# Tuning a nanobody against an archaeal STAS domain-containing protein

The target is a STAS domain-containing protein from Archaea.

Target sequence: MVKRILLSQEFGNNIFTRRTISAFFEKINSRKEAEIMLDFKSVDFISRSCADEYLKQKEESSKKIVERNMSQEICSMFNAVQSQYEKKGFTVSFVNCINNNKKIPA

Starting nanobody, numbered sequentially along the chain: EVQLVESGGGQVETGGSLRLSCQASGSTFSILPMAWFRQRPGKEREFVATIKMRSGKITYGSSVKGRFTISRDNAKSTVYLQMNSLKPEDTAVYYCYAKQPGSVSWGQGTQVTVSS

Computed backbone of the complex, before any changes:
């Protein structure tokens, strides 16, 4: 079972408060679904601190997290933060931007 | 590849208790995100409980909160689910789950049957 969540409904168009990211993951981690699709439609901005918190929370979550509809600006921020995790030697679940805006499977 | 073996299932009366165990083996990672899910008759598999590998923070599904307790013994590579005040609606196959980079692993499941 896959649950789709529109992040603009959770955060609005701009994500800049780290604590709101951690609180959001607490809510989704208690959901019954094993897989969560996070939809970034209409999300224009994420701060570096929030992108960092997002990746930490995703790595520790028992949910399979799949991202969709990220803008190029959002993808660029995640790519910048993800390179730092690689340097630390952590095996993490990365946000995949390559197929983000192409085909969305039904 | 991580292998997960559940044990501790069985039949119990309403109000009874059971303790499930899940032992992990074959991992090159000493710490993985692990959880319990269950599949009730005619339903999709659903989340029951998890314990975060570093912080130890615990999350429960709403239907089991207050009745079930998850714990972990890192020395034995084992996660436990203590199930108290069992109800007929808790009848299900209980699955251990581990998340790995790029994949997930499921145990084969252990049957729990709660009779009225």
């Amino acid at each position: 079972m896959v649950k789709r969540i529109l992040l603009s409904q959770e955060f609005g168009n701009n994500i800049f408060t780290r604590r709101t990211i951690s609180a959001f993951f607490e809510k989704i981690n208690s959901r019954k679904e094993a897989e969560i699709m996070l939809d970034f439609k209409s999300v224009d901005f994420i701060s570096r601190s929030c992108a960092d918190e997002y990746l930490k929370q995703k790595e520790e979550s028992s949910k399979k997290i799949v991202e969709r509809n990220m803008s190029q600006e959002i993808c660029s921020m995640f790519n910048a933060v993800q390179s730092q995790y690689e340097k630390k030697g952590f095996t993490v679940s990365f946000v995949n931007c390559i197929n983000n805006n192409k085909k969305i499977p039904a | 590849e991580v292998q997960l073996v559940e044990s501790g299932g069985g039949q119990v009366e309403t109000g009874g208790s059971l303790r499930l165990s899940c032992q992990a083996s074959g991992s090159t990672f000493s710490i993985l995100p692990m959880a319990w899910f269950r599949q009730r008759p005619g339903k999709e598999r659903e989340f029951v409980a998890t314990i975060k590998m570093r912080s130890g923070k615990i999350t429960y599904g709403s239907s089991v909160k207050g009745r079930f307790t998850i714990s972990r013994d890192n020395a034995k590579s084992t996660v436990y689910l203590q199930m108290n005040s069992l109800k007929p609606e808790d009848t299900a196959v209980y699955y251990c789950y581990a998340k790995q980079p790029g994949s997930v692993s499921w145990g084969q499941g252990t049957q729990v049957t709660v009779s009225s």

None of these binders has been made or assayed, so all structures and binding effects are predictions.

## 1. P101E

Problem: Binder Pro101, in the CDR3 loop, rests against target Thr91. What happens when P101E puts a flexible, charged residue there?

Solution: Predicted binding is stronger, and this variant becomes the working design. Glu101 makes no consistent contact with the target in this model, so the contacts do not explain the gain.

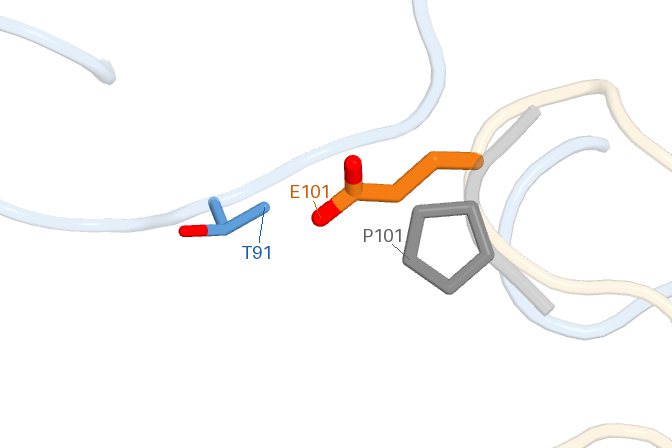
P101E beside target Thr91, with the old side chain in gray, the new one in orange and the target in blue. These views use one predicted model apiece and draw its polar contacts as dashes; the text goes by what most predictions agree on, which may be fewer bonds.

## 2. Y97E

Problem: Binder Tyr97, in CDR3, lies against target Ser62 and hydrogen-bonds to its backbone. Can glutamate do that job in Y97E?

Solution: The variant ranks far worse and is dropped. No reliable bound arrangement emerges, so its contacts are unknown. Glutamate lacks both the ring and the hydrogen-bond-donating hydroxyl, and either loss could matter.

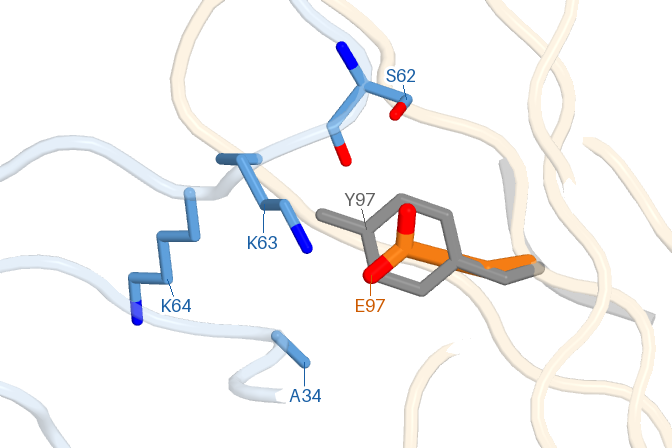
Y97E overlaid on the earlier design's pose, near target Ala34, Ser62, Lys63 and Lys64.

## 3. P33A/K52Q

Problem: Binder Pro33, in CDR1, touches target Ser61 and Ser62, while binder Lys52, in CDR2, forms a salt bridge with target Glu60. How does P33A/K52Q fare?

Solution: The predicted loss is large, with no dependable model of the complex, and the working design stands. The pair removes both a rigid ring and a positive charge, and this variant cannot separate their effects.

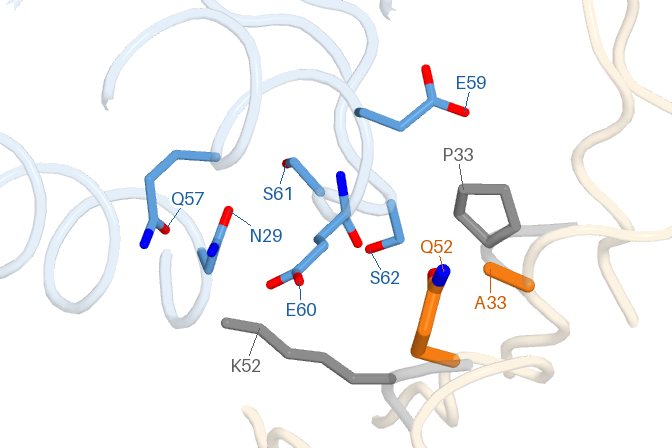
P33A/K52Q near target Glu59, Glu60, Ser61 and Ser62.

## 4. P33G

Problem: What if only binder Pro33 changes, with P33G removing the side chain that meets target Ser61 and Ser62?

Solution: Predicted binding is much weaker, and the nanobody cannot be placed with confidence. Glycine offers little packing surface and may let the loop move too freely. Proline stays.

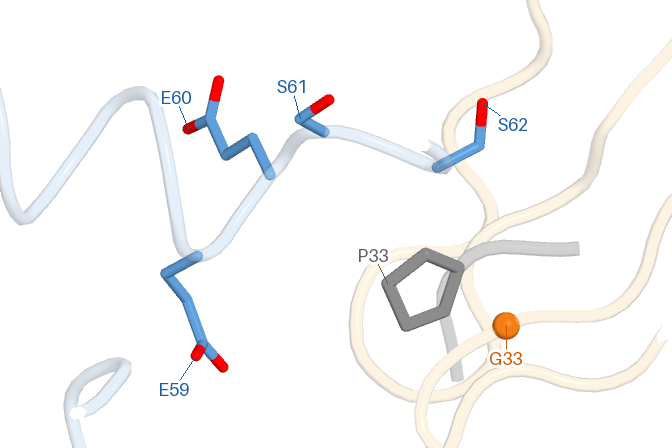
P33G beside target Glu59 through Ser62.

## 5. R54A/K99H

Problem: Binder Arg54, in CDR2, contacts target Glu60, and binder Lys99, in CDR3, hydrogen-bonds to the backbone of target Lys58, Ser61 and Lys63. What does R54A/K99H do?

Solution: It ranks far worse, yields no trustworthy pose and is set aside. Histidine probably cannot reproduce lysine's reach and hydrogen bonding, but losing the arginine may also contribute.

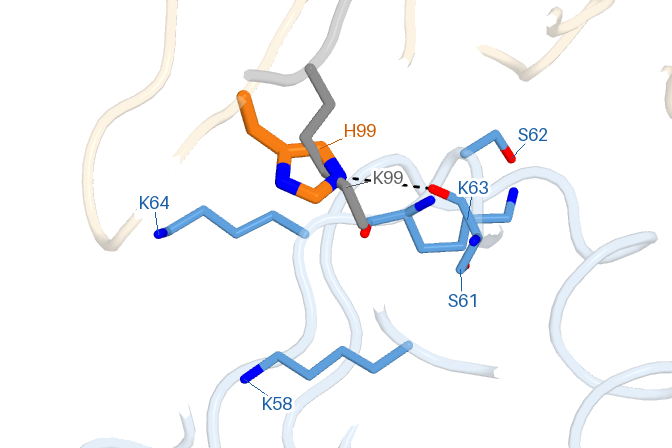
The K99H change near target Lys58, Ser61, Ser62 and Lys63.

## 6. P33V

Problem: Binder Pro33 still sits against target Ser61 and Ser62. How does a branched, nonpolar side chain compare in P33V?

Solution: The modelled interaction gets much stronger, making this the working design. Val33 packs against target Glu60, and binder Leu32, Phe37 and Phe47 gain contacts with target Glu59, Ser62 and Lys63, respectively. Binder Thr50 eases away from target Ser62, and binder Lys99 loses its bond to target Lys63. Valine may supply compact bulk while letting the whole interface settle differently.

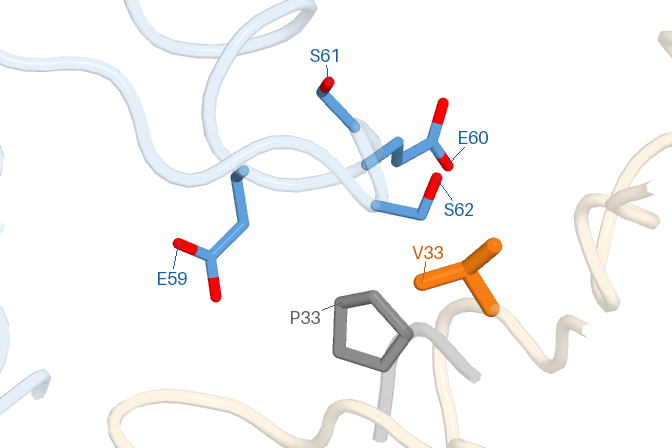
P33V beside target Glu59 through Ser62.

## 7. L32R

Problem: Binder Leu32, in CDR1, now leans on target Glu59. Does offering that glutamate an opposite charge, through L32R, matter?

Solution: Predicted binding is essentially unchanged, so leucine stays. Arg32 keeps the packing and adds a salt bridge to target Glu59. The cost of pulling water away from both charges may cancel their attraction.

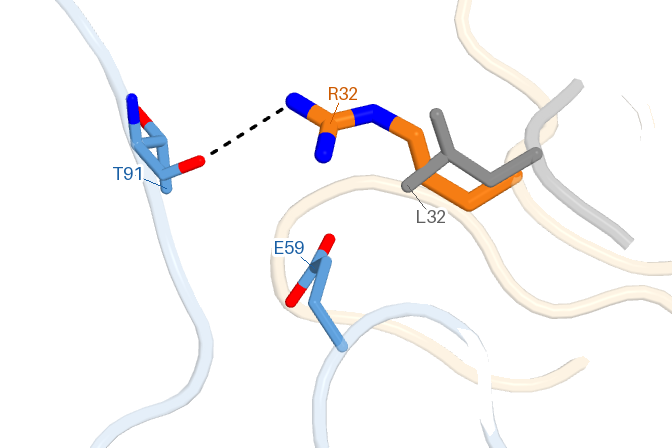
L32R near target Glu59 and Thr91.

## 8. K52A

Problem: In the working design, binder Lys52 packs against target Glu60. What follows when K52A trims it to a methyl group?

Solution: The variant ranks about level and is not adopted. Ala52 still touches target Glu60, which gains a hydrogen bond from binder Ser55, while binder Lys57 loses its packing against target Glu26. The charge at binder position 52 appears dispensable here.

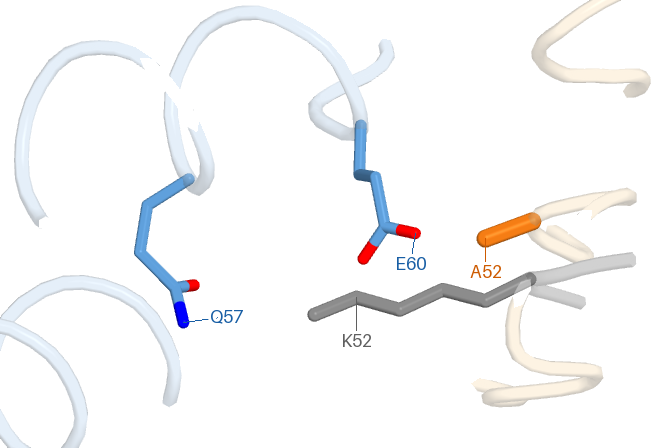
K52A near target Gln57 and Glu60.

## 9. V33D

Problem: Binder Val33 rests against target Glu60. Can the similarly sized aspartate replace it in V33D?

Solution: A large predicted loss follows, and valine is kept. The bound arrangement is too uncertain to interpret, but a negative charge beside target Glu59 and Glu60 would plausibly be repelled.

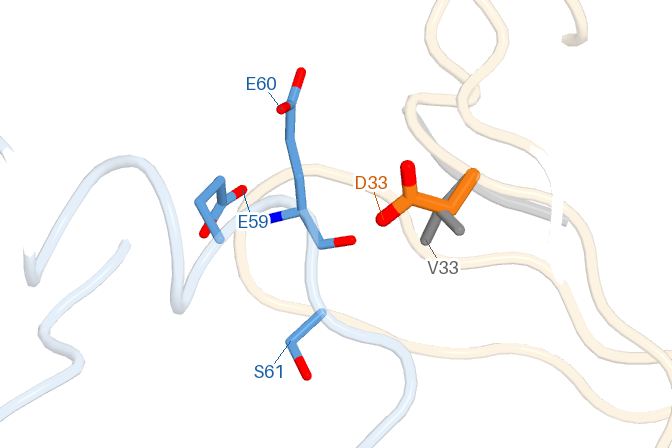
V33D overlaid on the earlier design's pose, near target Glu59, Glu60 and Ser61.

## 10. T50N/T59N

Problem: In CDR2, binder Thr50 only grazes target Ser62, while binder Thr59 lies against target Asn29 and Ser30. What comes of introducing amides with T50N/T59N?

Solution: The modelled interaction gets weaker, so both threonines remain. Asn50 hydrogen-bonds to target Ser62, but Asn59 touches only target Asn29. The lost packing may outweigh the new bond, though either change could be responsible.

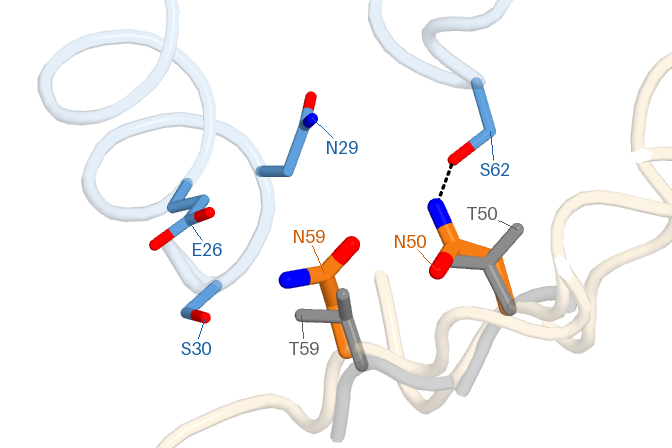
T50N/T59N near target Glu26, Asn29, Ser30 and Ser62.

## 11. K99N

Problem: Binder Lys99 now hydrogen-bonds to the backbone of target Lys58 and Ser61. Can a shorter, neutral donor serve in K99N?

Solution: Predicted binding is far weaker, with no convincing pose, and lysine stays. Its long side chain and charged tip likely suit the backbone carbonyls at the end of this target helix in a way that neither asparagine nor histidine matches.

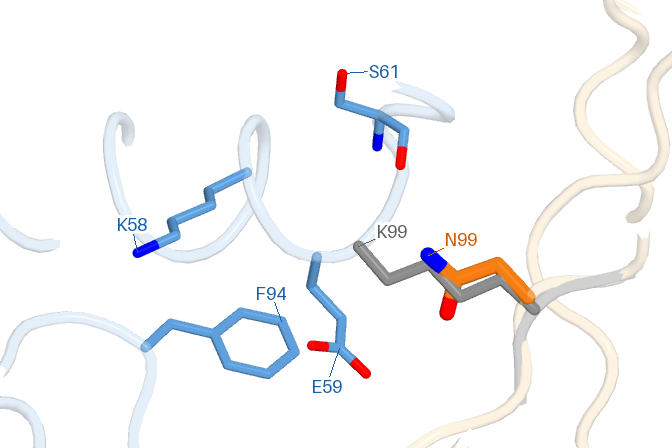
K99N overlaid on the earlier design's pose, near target Lys58, Glu59 and Ser61.

## 12. Y97S

Problem: Binder Tyr97 continues to press against target Ser62. What happens when Y97S keeps a hydroxyl but removes the ring?

Solution: This variant ranks far worse and is discarded. Ser97 has no lasting contact with the target. Together with Y97E, this suggests that the position depends on the ring's bulk and reach.

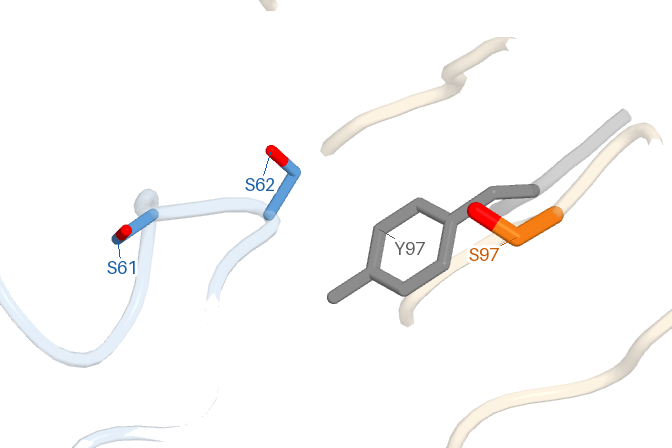
Y97S near target Ser61 and Ser62.

## 13. L32Y

Problem: Binder Leu32 contacts target Glu59. How does a broader, aromatic side chain perform in L32Y?

Solution: The result is a predicted loss, and leucine is retained. Tyr32 still packs against target Glu59, so the contacts offer no clear explanation. Since flexible arginine is tolerated, the rigid ring may fit less comfortably.

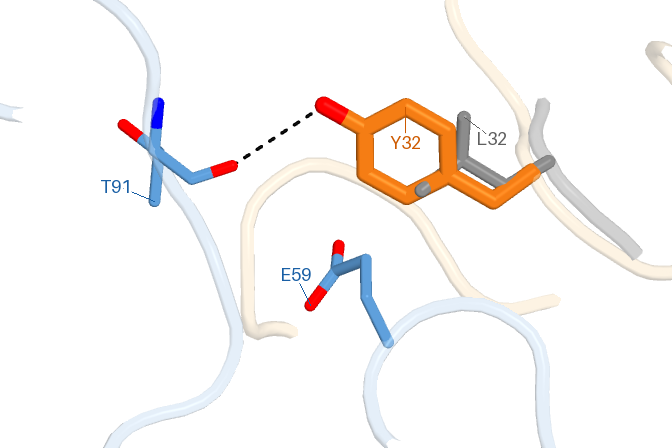
L32Y near target Glu59 and Thr91.

## 14. T50Q/K52I

Problem: Binder Thr50 scarcely reaches target Ser62, and binder Lys52 lies against target Glu60. What is the effect of T50Q/K52I?

Solution: The pair brings a predicted gain and enters the working design. Gln50 hydrogen-bonds to both the backbone and side chain of target Ser62. Ile52 keeps the contact with target Glu60, which gains a salt bridge to binder Arg54. Glutamine may reach backbone that threonine and asparagine cannot, but neither change can be credited alone.

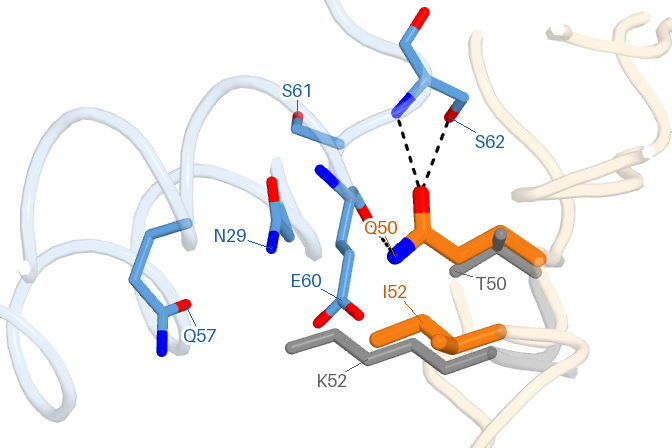
T50Q/K52I near target Glu60, Ser61 and Ser62.

## 15. S55R/E101P

Problem: Binder Ser55, in CDR2, has no stable target contact, while binder Glu101 now touches target Thr91. What does S55R/E101P do by adding an arginine and restoring the original proline?

Solution: The ranking hardly moves, and neither change is kept. Arg55 forms a salt bridge with target Glu60, and Pro101 maintains the contact with target Thr91. The changes could each be neutral, or they could offset one another.

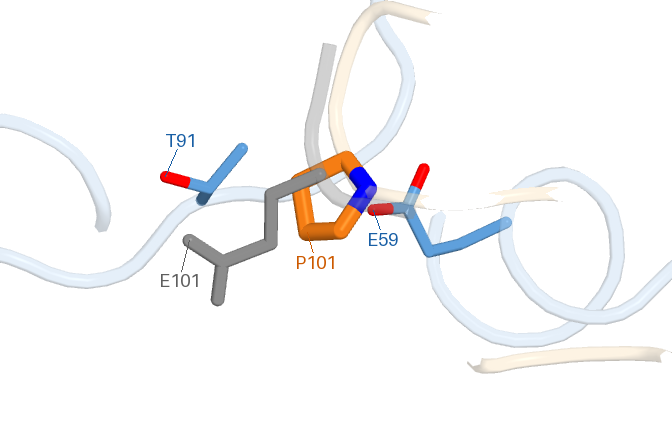
The E101P change near target Glu59 and Thr91.

## 16. S55R

Problem: With binder Ser55 still lacking a steady partner on the target, what does S55R do alone?

Solution: Predicted binding is again about the same, so serine stays. Arg55 bridges to target Glu60, perhaps redundantly, since binder Arg54 already pairs with it. Comparison with the previous variant also suggests that glutamate and proline are now roughly interchangeable at binder position 101.

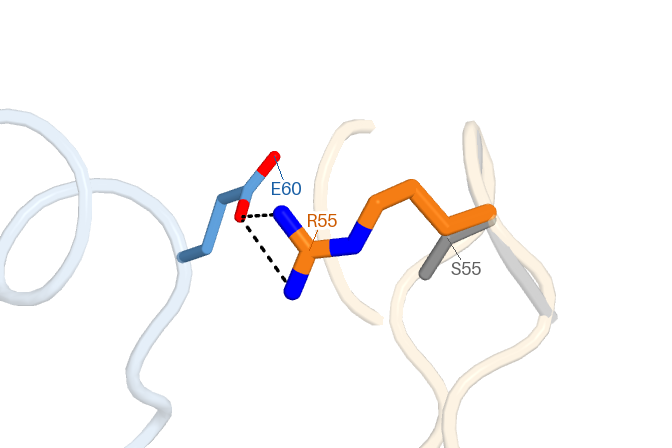
S55R beside target Glu60.

## The final design

The best design carries P33V/T50Q/K52I/P101E. It ranks far better than the starting nanobody, and its interface is predicted with confidence.

Final sequence: EVQLVESGGGQVETGGSLRLSCQASGSTFSILVMAWFRQRPGKEREFVAQIIMRSGKITYGSSVKGRFTISRDNAKSTVYLQMNSLKPEDTAVYYCYAKQEGSVSWGQGTQVTVSS

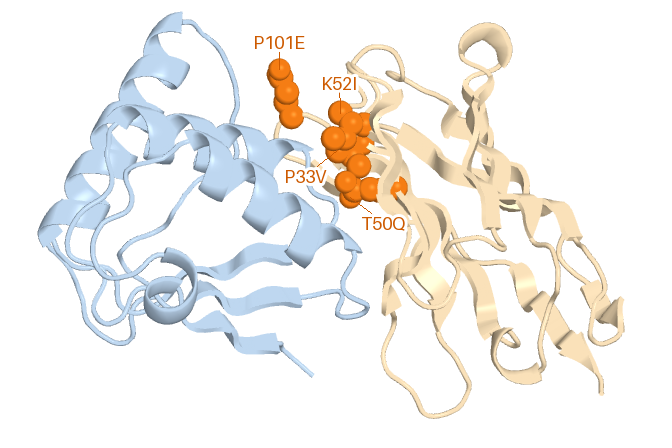
The final complex, with the target in pale blue, the binder in pale orange and side chains that differ from the start as orange spheres.

## What this target wants from a binder

The predictions favor a close fit around target Lys58 through Lys63, where a helix gives way to a loop. On the binder, that means compact, nonpolar valine at 33 against target Glu60, tyrosine at 97 against target Ser62, and lysine at 99 bonding to the target backbone. Glutamine at 50 and isoleucine at 52 are favored as a pair, while position 32 accepts leucine or arginine.

The modelled interface also includes binder framework residues Phe37 and Phe47, against target Ala34 and Lys32 among others. Binder Lys57 pairs with target Glu26, and binder Thr59 meets target Asn29 and Ser30. No variant isolates these contributions.

The predictions argue against glycine or aspartate at binder position 33, shorter polar replacements at 97 or 99, tyrosine at 32, and paired asparagines at 50 and 59. Extra salt bridges to target Glu59 or Glu60 bring no clear predicted gain, so this site appears to reward shape and backbone hydrogen bonds more than added positive charge.